# Side-chain replacements in a nanobody against a Rab-GAP TBC domain

The target was a Rab-GAP TBC domain-containing protein from Protostomia, possibly a single domain of it: MMGLLSNMLKTKDIDIYEHLKSQELHPQYYSFRSLTLLLSQEFSLPDVLRIWDSVFLDEQRFNFLIKICCSMILIQREAILENDFASNVKLLQNYPRIDINVVITYAVSLA

The starting binder was a nanobody (VHH) of 113 residues: QVQLQESGGGLVQPGGSLRLSCAASGTSSLSDLTGWYRQAPGKERELVASIVNEAVIDYAESVEGRFTISRDNVKNTLYLQMNSLKPEDTAMYYCRDYRRNSWGQGTQVTVSS

This is the structural model for those sequences.
């Protein structure tokens, strides 16, 4: 997970990648928890846990999970580039409210 | 720093049409990820449509086939064409720029006979 997310960020938005790297901020430490919280707005916790079981057993679904995490970071581009380390940690830990379908569909659009 | 302003709302009869506009002001432009929301009296704000650049991401089921989201990146304007309007479409309509987490002030759409 760590190398895949970082490599995707580098490919999709070098400015975000370099900014987070300069802060020694590792977005993979926050992305899974933040995505779980977003999904819990739409699904029950048992259903979210079943989704995670399916994702981790399927390479194709796992790669899509990485795209979703990347889209969450890309969506916050302007804030991330303006923020210091502490503000970016808070942003990623308390991801702003958003309809999960927007995040998922944006991830699909990254192709 | 980005200011969003909606326009084009109003009173219209059932079956009528309206076109909403949302513009960013100042020296900034809209980001690539924007959308329209609405809030009817006593209800929570709900997503109506969203778009990445000029490619549509999603429509709410209740408006699909009747509403069209689009944008003109030269004019820096987001649009919502609303056709076949129904009384249940009555709401305050807001544009959103997701990457700036910015909202407009809203424009009222009222559909009544």
């Amino acid at each position: 997970m760590m190398g895949l997310l970082s490599n995707m960020l580098k490919t999709k938005d070098i400015d975000i990648y370099e900014h987070l790297k300069s802060q020694e901020l590792h977005p993979q430490y926050y992305s899974f928890r933040s995505l779980t919280l977003l999904l819990s707005q739409e699904f029950s916790l048992p259903d979210v846990l079943r989704i995670w079981d399916s994702v981790f057993l399927d390479e194709q679904r796992f790669n899509f999970l990485i795209k979703i995490c990347c889209s969450m970071i890309l969506i916050q581009r302007e804030a991330i580039l303006e923020n210091d380390f502490a503000s970016n940690v808070k942003l990623l830990q308390n991801y702003p409210r958003i309809d999960i379908n927007v995040v998922i569909t944006y991830a699909v659009s990254l192709a | 720093q980005v200011q969003l302003q909606e326009s084009g709302g109003g009173l219209v009869q059932p079956g009528g049409s309206l076109r909403l506009s949302c513009a960013a002001s100042g020296t900034s432009s809209l980001s690539d990820l924007t959308g329209w929301y609405r809030q009817a009296p006593g209800k929570e704000r709900e997503l109506v449509a969203s778009i990445v650049n000029e490619a549509v991401i999603d429509y709410a089921e209740s408006v699909e086939g009747r509403f069209t989201i689009s944008r003109d990146n030269v004019k820096n304007t987001l649009y919502l064409q609303m056709n076949s309007l129904k009384p249940e479409d009555t709401a305050m309509y807001y544009c959103r720029d997701y990457r700036r987490n910015s909202w407009g002030q809203g424009t009222q759409v009222t559909v009544s006979s």

Residues are numbered sequentially along each chain, without an antibody numbering scheme. All structures and binding effects described here were computed, and only experiments could confirm them.

The site on the target comprised two helical stretches, L74 to E78 and N101 to S109, and the loop residues I98 and D99. In the starting model, the binder's CDR1 laid L33 against target I75, V102 and Y106, while its D32 hydrogen-bonded to Y106. Binder V52 and I57, in CDR2, met target Y106 and T105 respectively, and framework L47 met target D99. CDR3 reached both the loop and the L74 to E78 stretch.

Each variant was made from the best design so far, called the incumbent, and compared with it. All replacements were in the binder.

## CDR3 and CDR1 around target I75 and V102

In essence, Y98R pushed predicted binding sharply downward. The tyrosine, in CDR3, had rested against target I98 and V102, and with arginine in its place the complex could not be modelled reliably. Both target side chains are nonpolar, so a flexible, charged residue was probably a poor substitute for the aromatic ring.

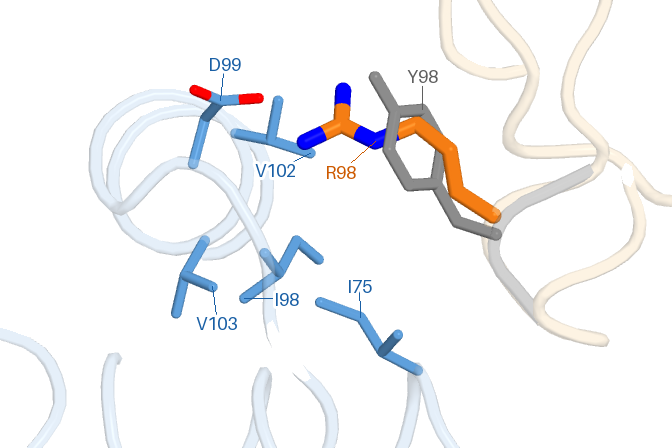
Y98R laid onto the earlier pose near target I98, D99 and V102, with the old side chain in gray, the new one in orange and target residues in blue. Each close-up shows one of several predicted models, with close polar atoms joined by dashes; only those that persist from model to model count as bonds in the text.

In this binder, Y98D greatly reduced predicted binding. It too left no dependable binding geometry. Aspartate is much shorter than tyrosine and costly to remove from water. Since both signs of charge fared badly, the likely requirement at this position was a largely nonpolar surface to cover target I98 and V102.

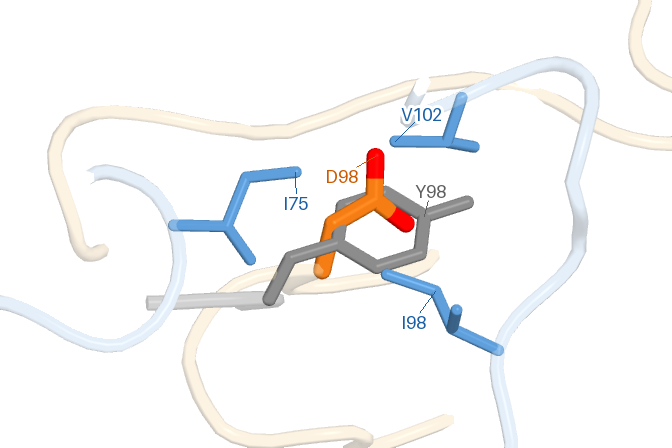
Y98D beside target I75, I98 and V102.

The L33Y variant's affinity was estimated to be far below the incumbent's. The CDR1 leucine had sat among target I75, V102 and Y106, linking the two helical stretches, whereas the tyrosine variant had no well-defined placement. A larger, rigid ring with a polar tip may not have fitted that space.

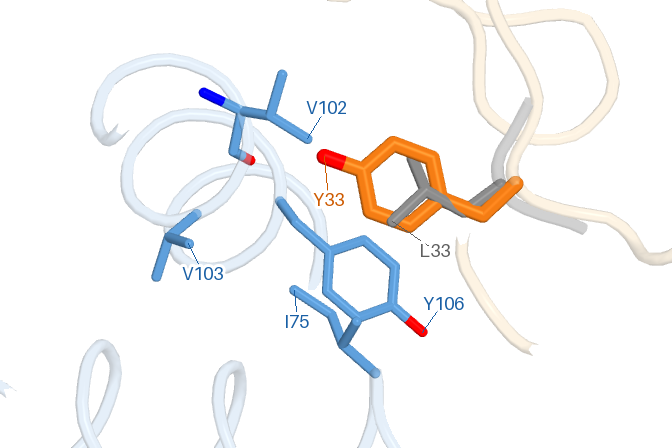
L33Y laid onto the earlier pose, with target I75, V102 and Y106.

The computed verdict on R99L was essentially unchanged binding. The CDR3 arginine had hydrogen-bonded to the backbone of target L74 and to Y106, but it also lay close to the like charge of target R77. Leucine gave up those bonds for nonpolar contact with I75 and Y106, and binder V52 gained contact with target T105 and S109. Relief of repulsion and the new packing may have roughly offset the lost bonds. The starting design remained the incumbent.

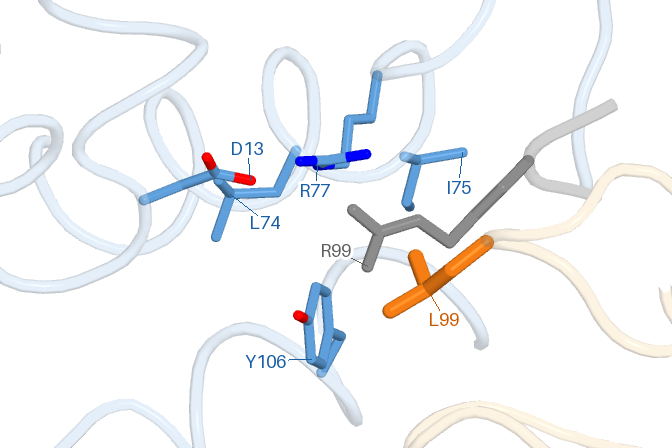
R99L among target L74, I75, R77 and Y106.

The effect of R99Q was to raise predicted affinity. Glutamine kept the hydrogen bonds to the target's L74 backbone and Y106, added contact with I75, and formed a backbone-to-backbone hydrogen bond with E78. Elsewhere, binder V52 gained target T105 and S109, and binder D58 reached T105. The comparison with leucine suggested an explanation: both removed the positive charge near R77, but only the neutral amide also preserved the hydrogen bonds. This variant became the incumbent.

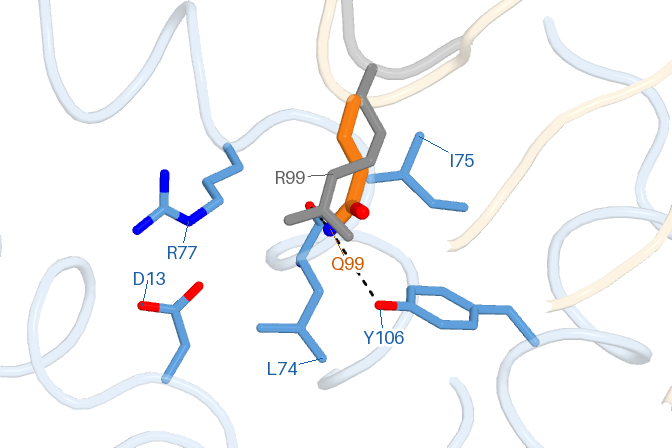
R99Q among target L74, I75, R77 and Y106.

## Across the three CDRs

Once L33V/V56L/R100K was in the sequence, predicted affinity was lower. Valine at 33 retained target Y106 but no longer reached I75 or V102. In CDR2, leucine at 56 added target V108 to the existing contact with S109, and in CDR3, lysine at 100 lay against target E78, which the incumbent's arginine only grazed. Binder V52 lost S109, and binder D58 lost T105. The shortened side chain at 33 was a plausible cause, although the three replacements were not separated.

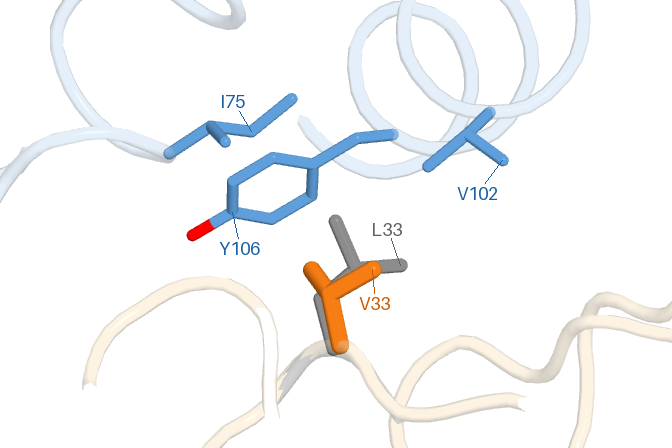
The L33V replacement with target I75, V102 and Y106.

Taken together, D32P/L33Y/D58Y drove predicted binding steeply downward. In the incumbent, D32 touched target Y106, L33 filled the nonpolar patch and D58 touched target T105. The variant gave no trustworthy model of the complex. L33Y had already been highly unfavorable alone in the starting design and could have been sufficient here, so little could be learned about the proline or the second tyrosine.

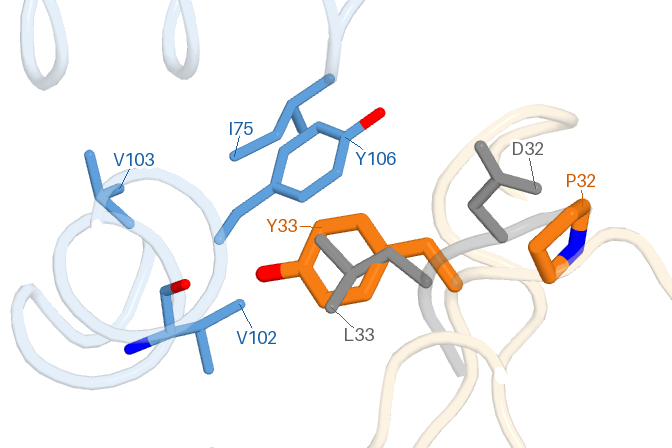
L33Y and D32P laid onto the earlier pose near target I75, V102 and Y106.

In this binder, V52I weakened predicted binding severely. The CDR2 valine had nestled against target T105, Y106 and S109, and the isoleucine variant could not be placed with any certainty. Isoleucine has the same chemistry with one more carbon, which suggested that there was little spare room against this helix.

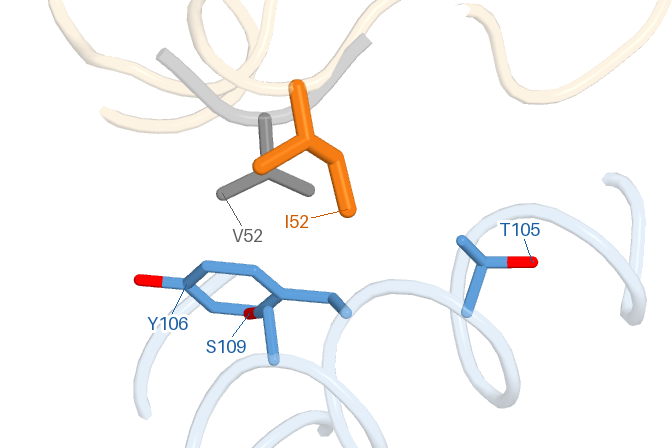
V52I facing target T105, Y106 and S109.

The R100L variant's affinity was estimated to fall well short of the incumbent's, by a large margin. No stable arrangement on the target emerged. The arginine had formed a salt bridge with target E78 in the starting design but made only marginal contact in the incumbent, so direct contacts did not explain the size of the loss. Longer-range attraction to the glutamate, or an influence on the shape of CDR3, may have mattered.

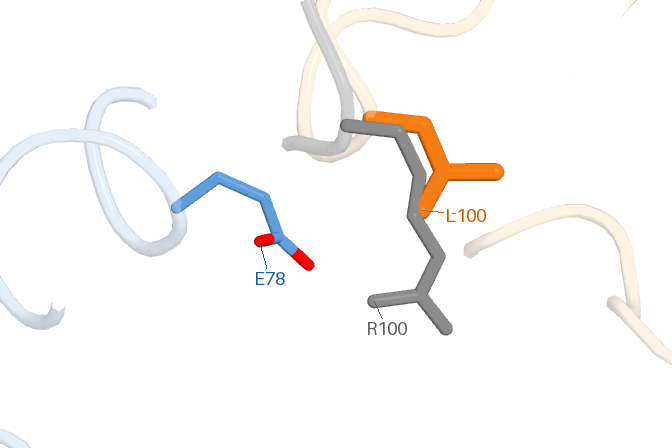
R100L near target E78.

The computed verdict on L33I/V56I/Y98N was greatly reduced binding. The original residues had covered much of the site: L33 met target I75, V102 and Y106, V56 met S109, and binder Y98 met target I98 and V102. The new contacts could not be established. Exchanging the ring for a small polar amide echoed the earlier losses at position 98, but the two isoleucines, which branch close to the backbone, could also have contributed.

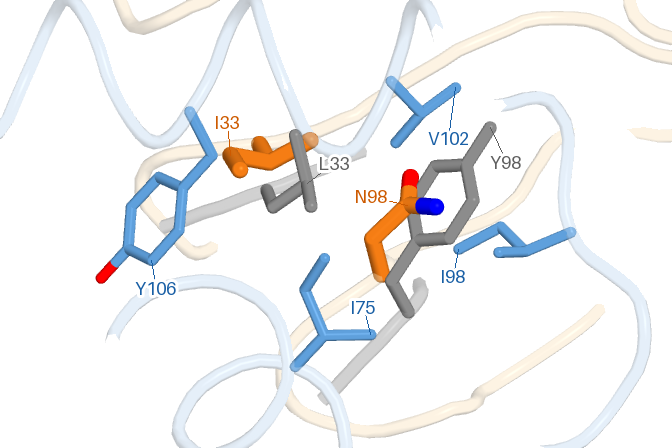
L33I and Y98N with target I75, I98, V102 and Y106.

What R100I did was lower predicted affinity drastically. As with leucine, the arginine's light contact with target E78 gave way to an unresolved complex. Two differently shaped hydrocarbon side chains had now produced the same result, consistent with a preference for a polar or positive residue beside the glutamate.

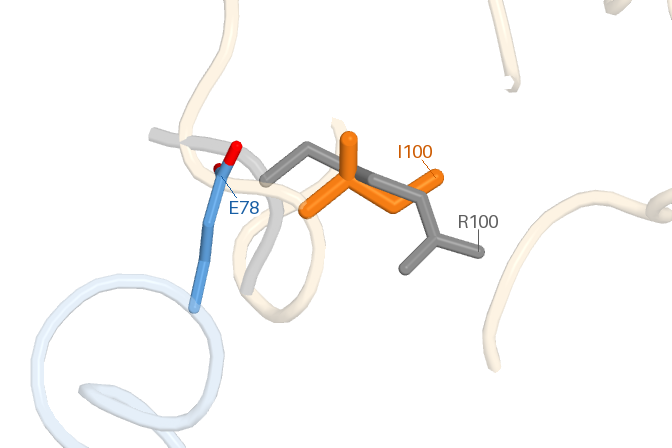
R100I near target E78.

## CDR2 and the helix bearing target T105 and S109

With S50R/I57S/D58Q in the sequence, predicted affinity was much lower. Binder S50 had only brushed target V102 and T105, I57 had brushed T105, and D58 had rested against it. The variant had no reliable bound structure. A long arginine in place of a small serine near the helix might have crowded the interface, but its effect could not be distinguished from those of the other two replacements.

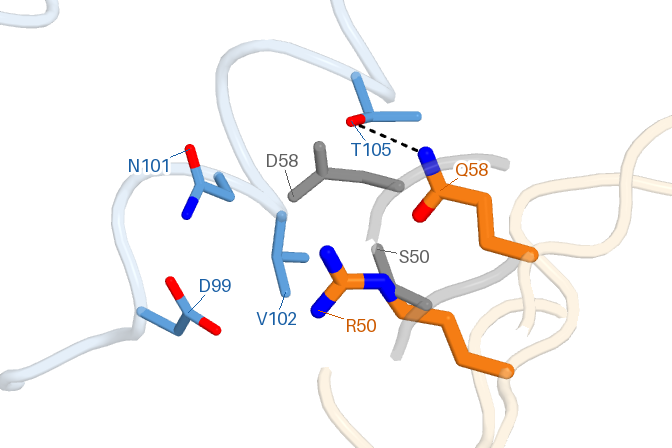
S50R and D58Q near target D99, N101, V102 and T105.

Overall, V56P pushed predicted binding downward. Valine had contacted target S109, whereas proline made no persistent contact. Binder V52 also lost target T105 and S109, and framework L47 lost target D99, although binder I57 settled against T105. Changes this widespread suggested that proline's constrained backbone had shifted CDR2 and the seating of the nanobody.

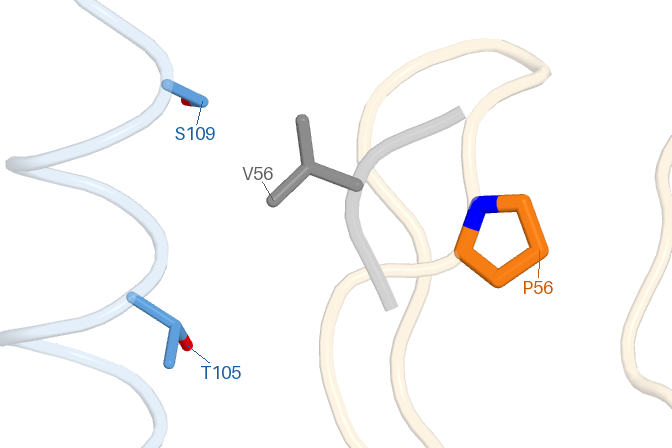
V56P beside target T105 and S109.

In this binder, V52A boosted predicted binding. Alanine still touched target T105 and Y106 but gave up S109. Binder N53 took over that serine, lying against it and hydrogen-bonding to it, and binder V56 gained T105. Together with the isoleucine result, this suggested that a smaller side chain at 52 let neighboring CDR2 residues approach the helix. The variant became the incumbent, carrying V52A and R99Q.

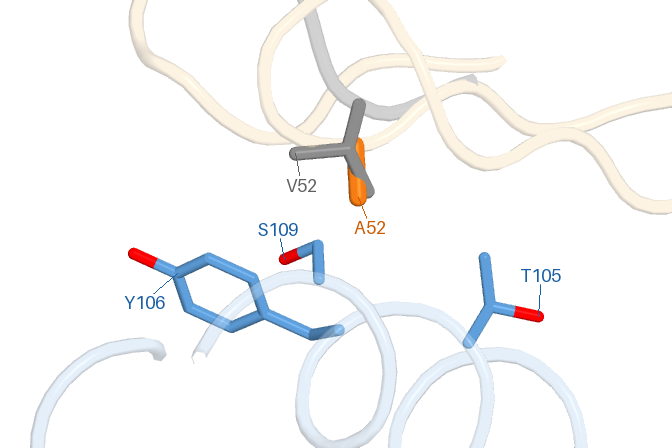
V52A facing target T105, Y106 and S109.

The E54T variant's affinity was estimated to be close to the incumbent's. Neither glutamate nor threonine at this CDR2 position held a lasting contact with the target, which probably explained the indifference. Binder D32 gained packing against target Y106, while binder N53 lost its packing against S109. The replacement was not retained at this step.

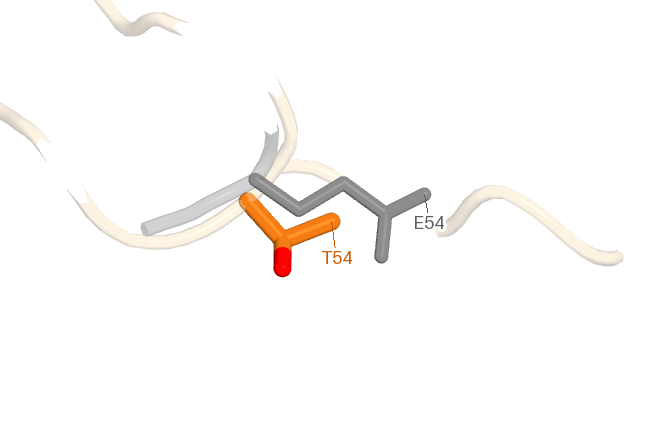
E54T, with no target residue close enough to be drawn.

The computed verdict on A52W was a large loss of binding. Alanine had fitted against target T105 and Y106, and the tryptophan variant produced no credible docked structure. The bulky indole most likely could not be accommodated. At this position the predicted order followed size, with alanine ahead of valine and both larger residues far behind.

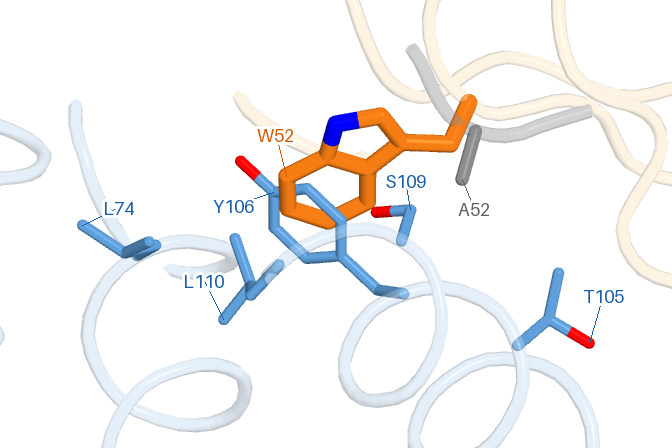
A52W laid onto the earlier pose near target T105, Y106 and S109.

The effect of V56L/D58R/Y98F was a steep drop in predicted affinity. In the incumbent, V56 lay against target T105, V108 and S109, D58 skimmed N101 and T105, and binder Y98 covered target I98 and V102. The variant's position on the target was uncertain. Added bulk at 56, charge reversal at 58 and loss of the hydroxyl at 98 were all possible causes, so the result did not show whether phenylalanine alone would be tolerated.

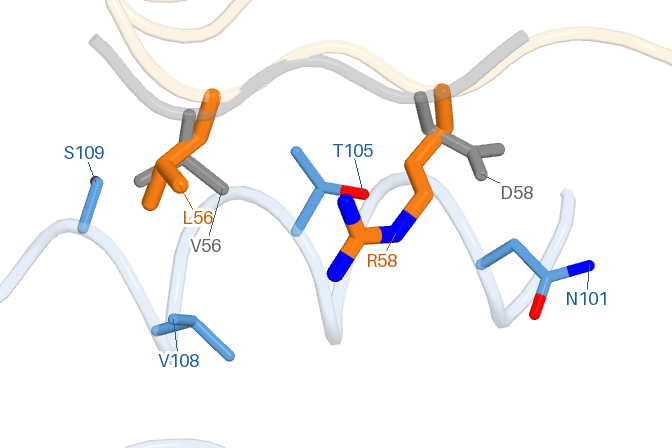
V56L and D58R near target N101, T105, V108 and S109.

## The edges of the interface

Once T34M/E54T/I57T was in the sequence, predicted affinity was higher. Position 34, in CDR1, had no sustained target contact before or after. Threonine at 54 just reached target S109, and threonine at 57 grazed T105 as isoleucine had. The clearer changes lay elsewhere: binder D32 gained a hydrogen bond and packing with target Y106, and binder Q99 gained contact with target R77. Meanwhile binder A52 lost T105 and Y106, and N53 lost its hydrogen bond to S109.

The benefit therefore seemed indirect, perhaps a small change in how the loops sat. E54T alone had been neutral, which pointed to T34M, I57T or the combination without singling out any one. All three replacements were carried into the new incumbent.

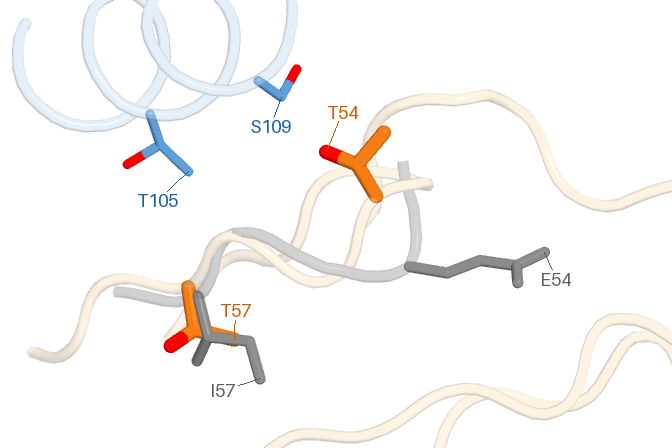
I57T and E54T near target T105 and S109.

In essence, R100P sent predicted binding far downward. Proline lay against target E78, as arginine did in this incumbent, but the adjacent binder Q99 lost both its contact with target R77 and its backbone hydrogen bond to E78. Proline probably distorted this part of CDR3. Like leucine and isoleucine, it also removed the positive charge near the glutamate. The incumbent was kept.

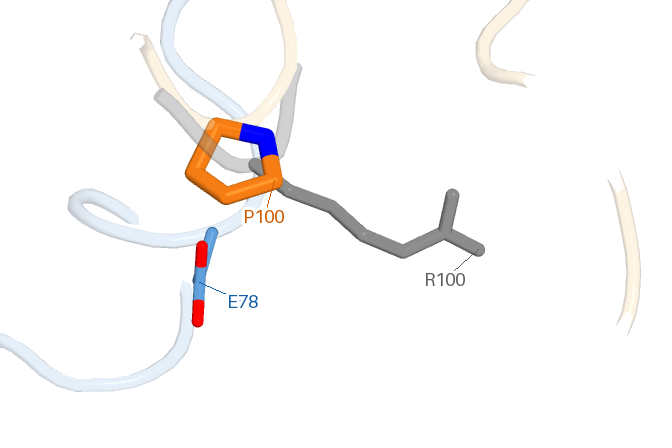
R100P near target E78.

## What this target wants from a binder

The best design overall carried T34M/V52A/E54T/I57T/R99Q. It had a confidently modelled interface and was predicted to bind far better than the starting nanobody.

Its sequence was: QVQLQESGGGLVQPGGSLRLSCAASGTSSLSDLMGWYRQAPGKERELVASIANTAVTDYAESVEGRFTISRDNVKNTLYLQMNSLKPEDTAMYYCRDYQRNSWGQGTQVTVSS

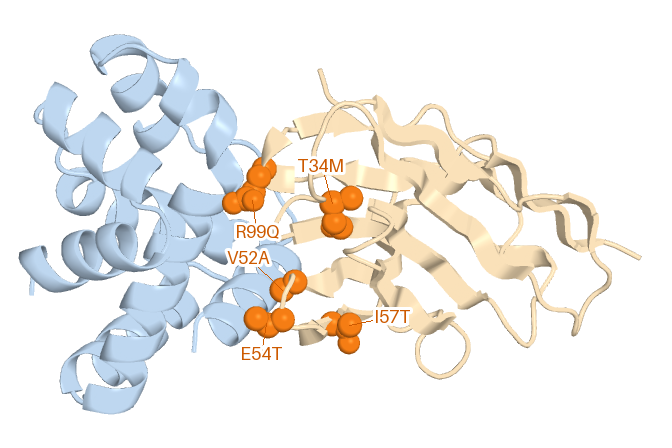
The final complex, with the target in pale blue, the binder in pale orange and side chains that differ from the start as orange spheres.

The predictions favored nonpolar cover for the center of the site: leucine at binder position 33 against target I75, V102 and Y106, and tyrosine at 98 against target I98 and V102. Framework L47 supported this by contacting target D99 and V102. Around that center, they favored neutral glutamine at binder position 99, which hydrogen-bonded to target Y106 and the backbones of L74 and E78 without placing a positive charge beside R77. The best design also kept binder D32 hydrogen-bonded to Y106 and arginine at 100 beside E78.

Along the helix bearing target T105 and S109, the predictions favored a small residue at binder position 52, with valine kept at 56 against V108 and S109. M34, T54 and T57 were supported only as a set. The choices to avoid, on these predictions, were a charge at 98, tyrosine at 33, side chains larger than valine at 52, proline at 56, and leucine, isoleucine or proline at 100.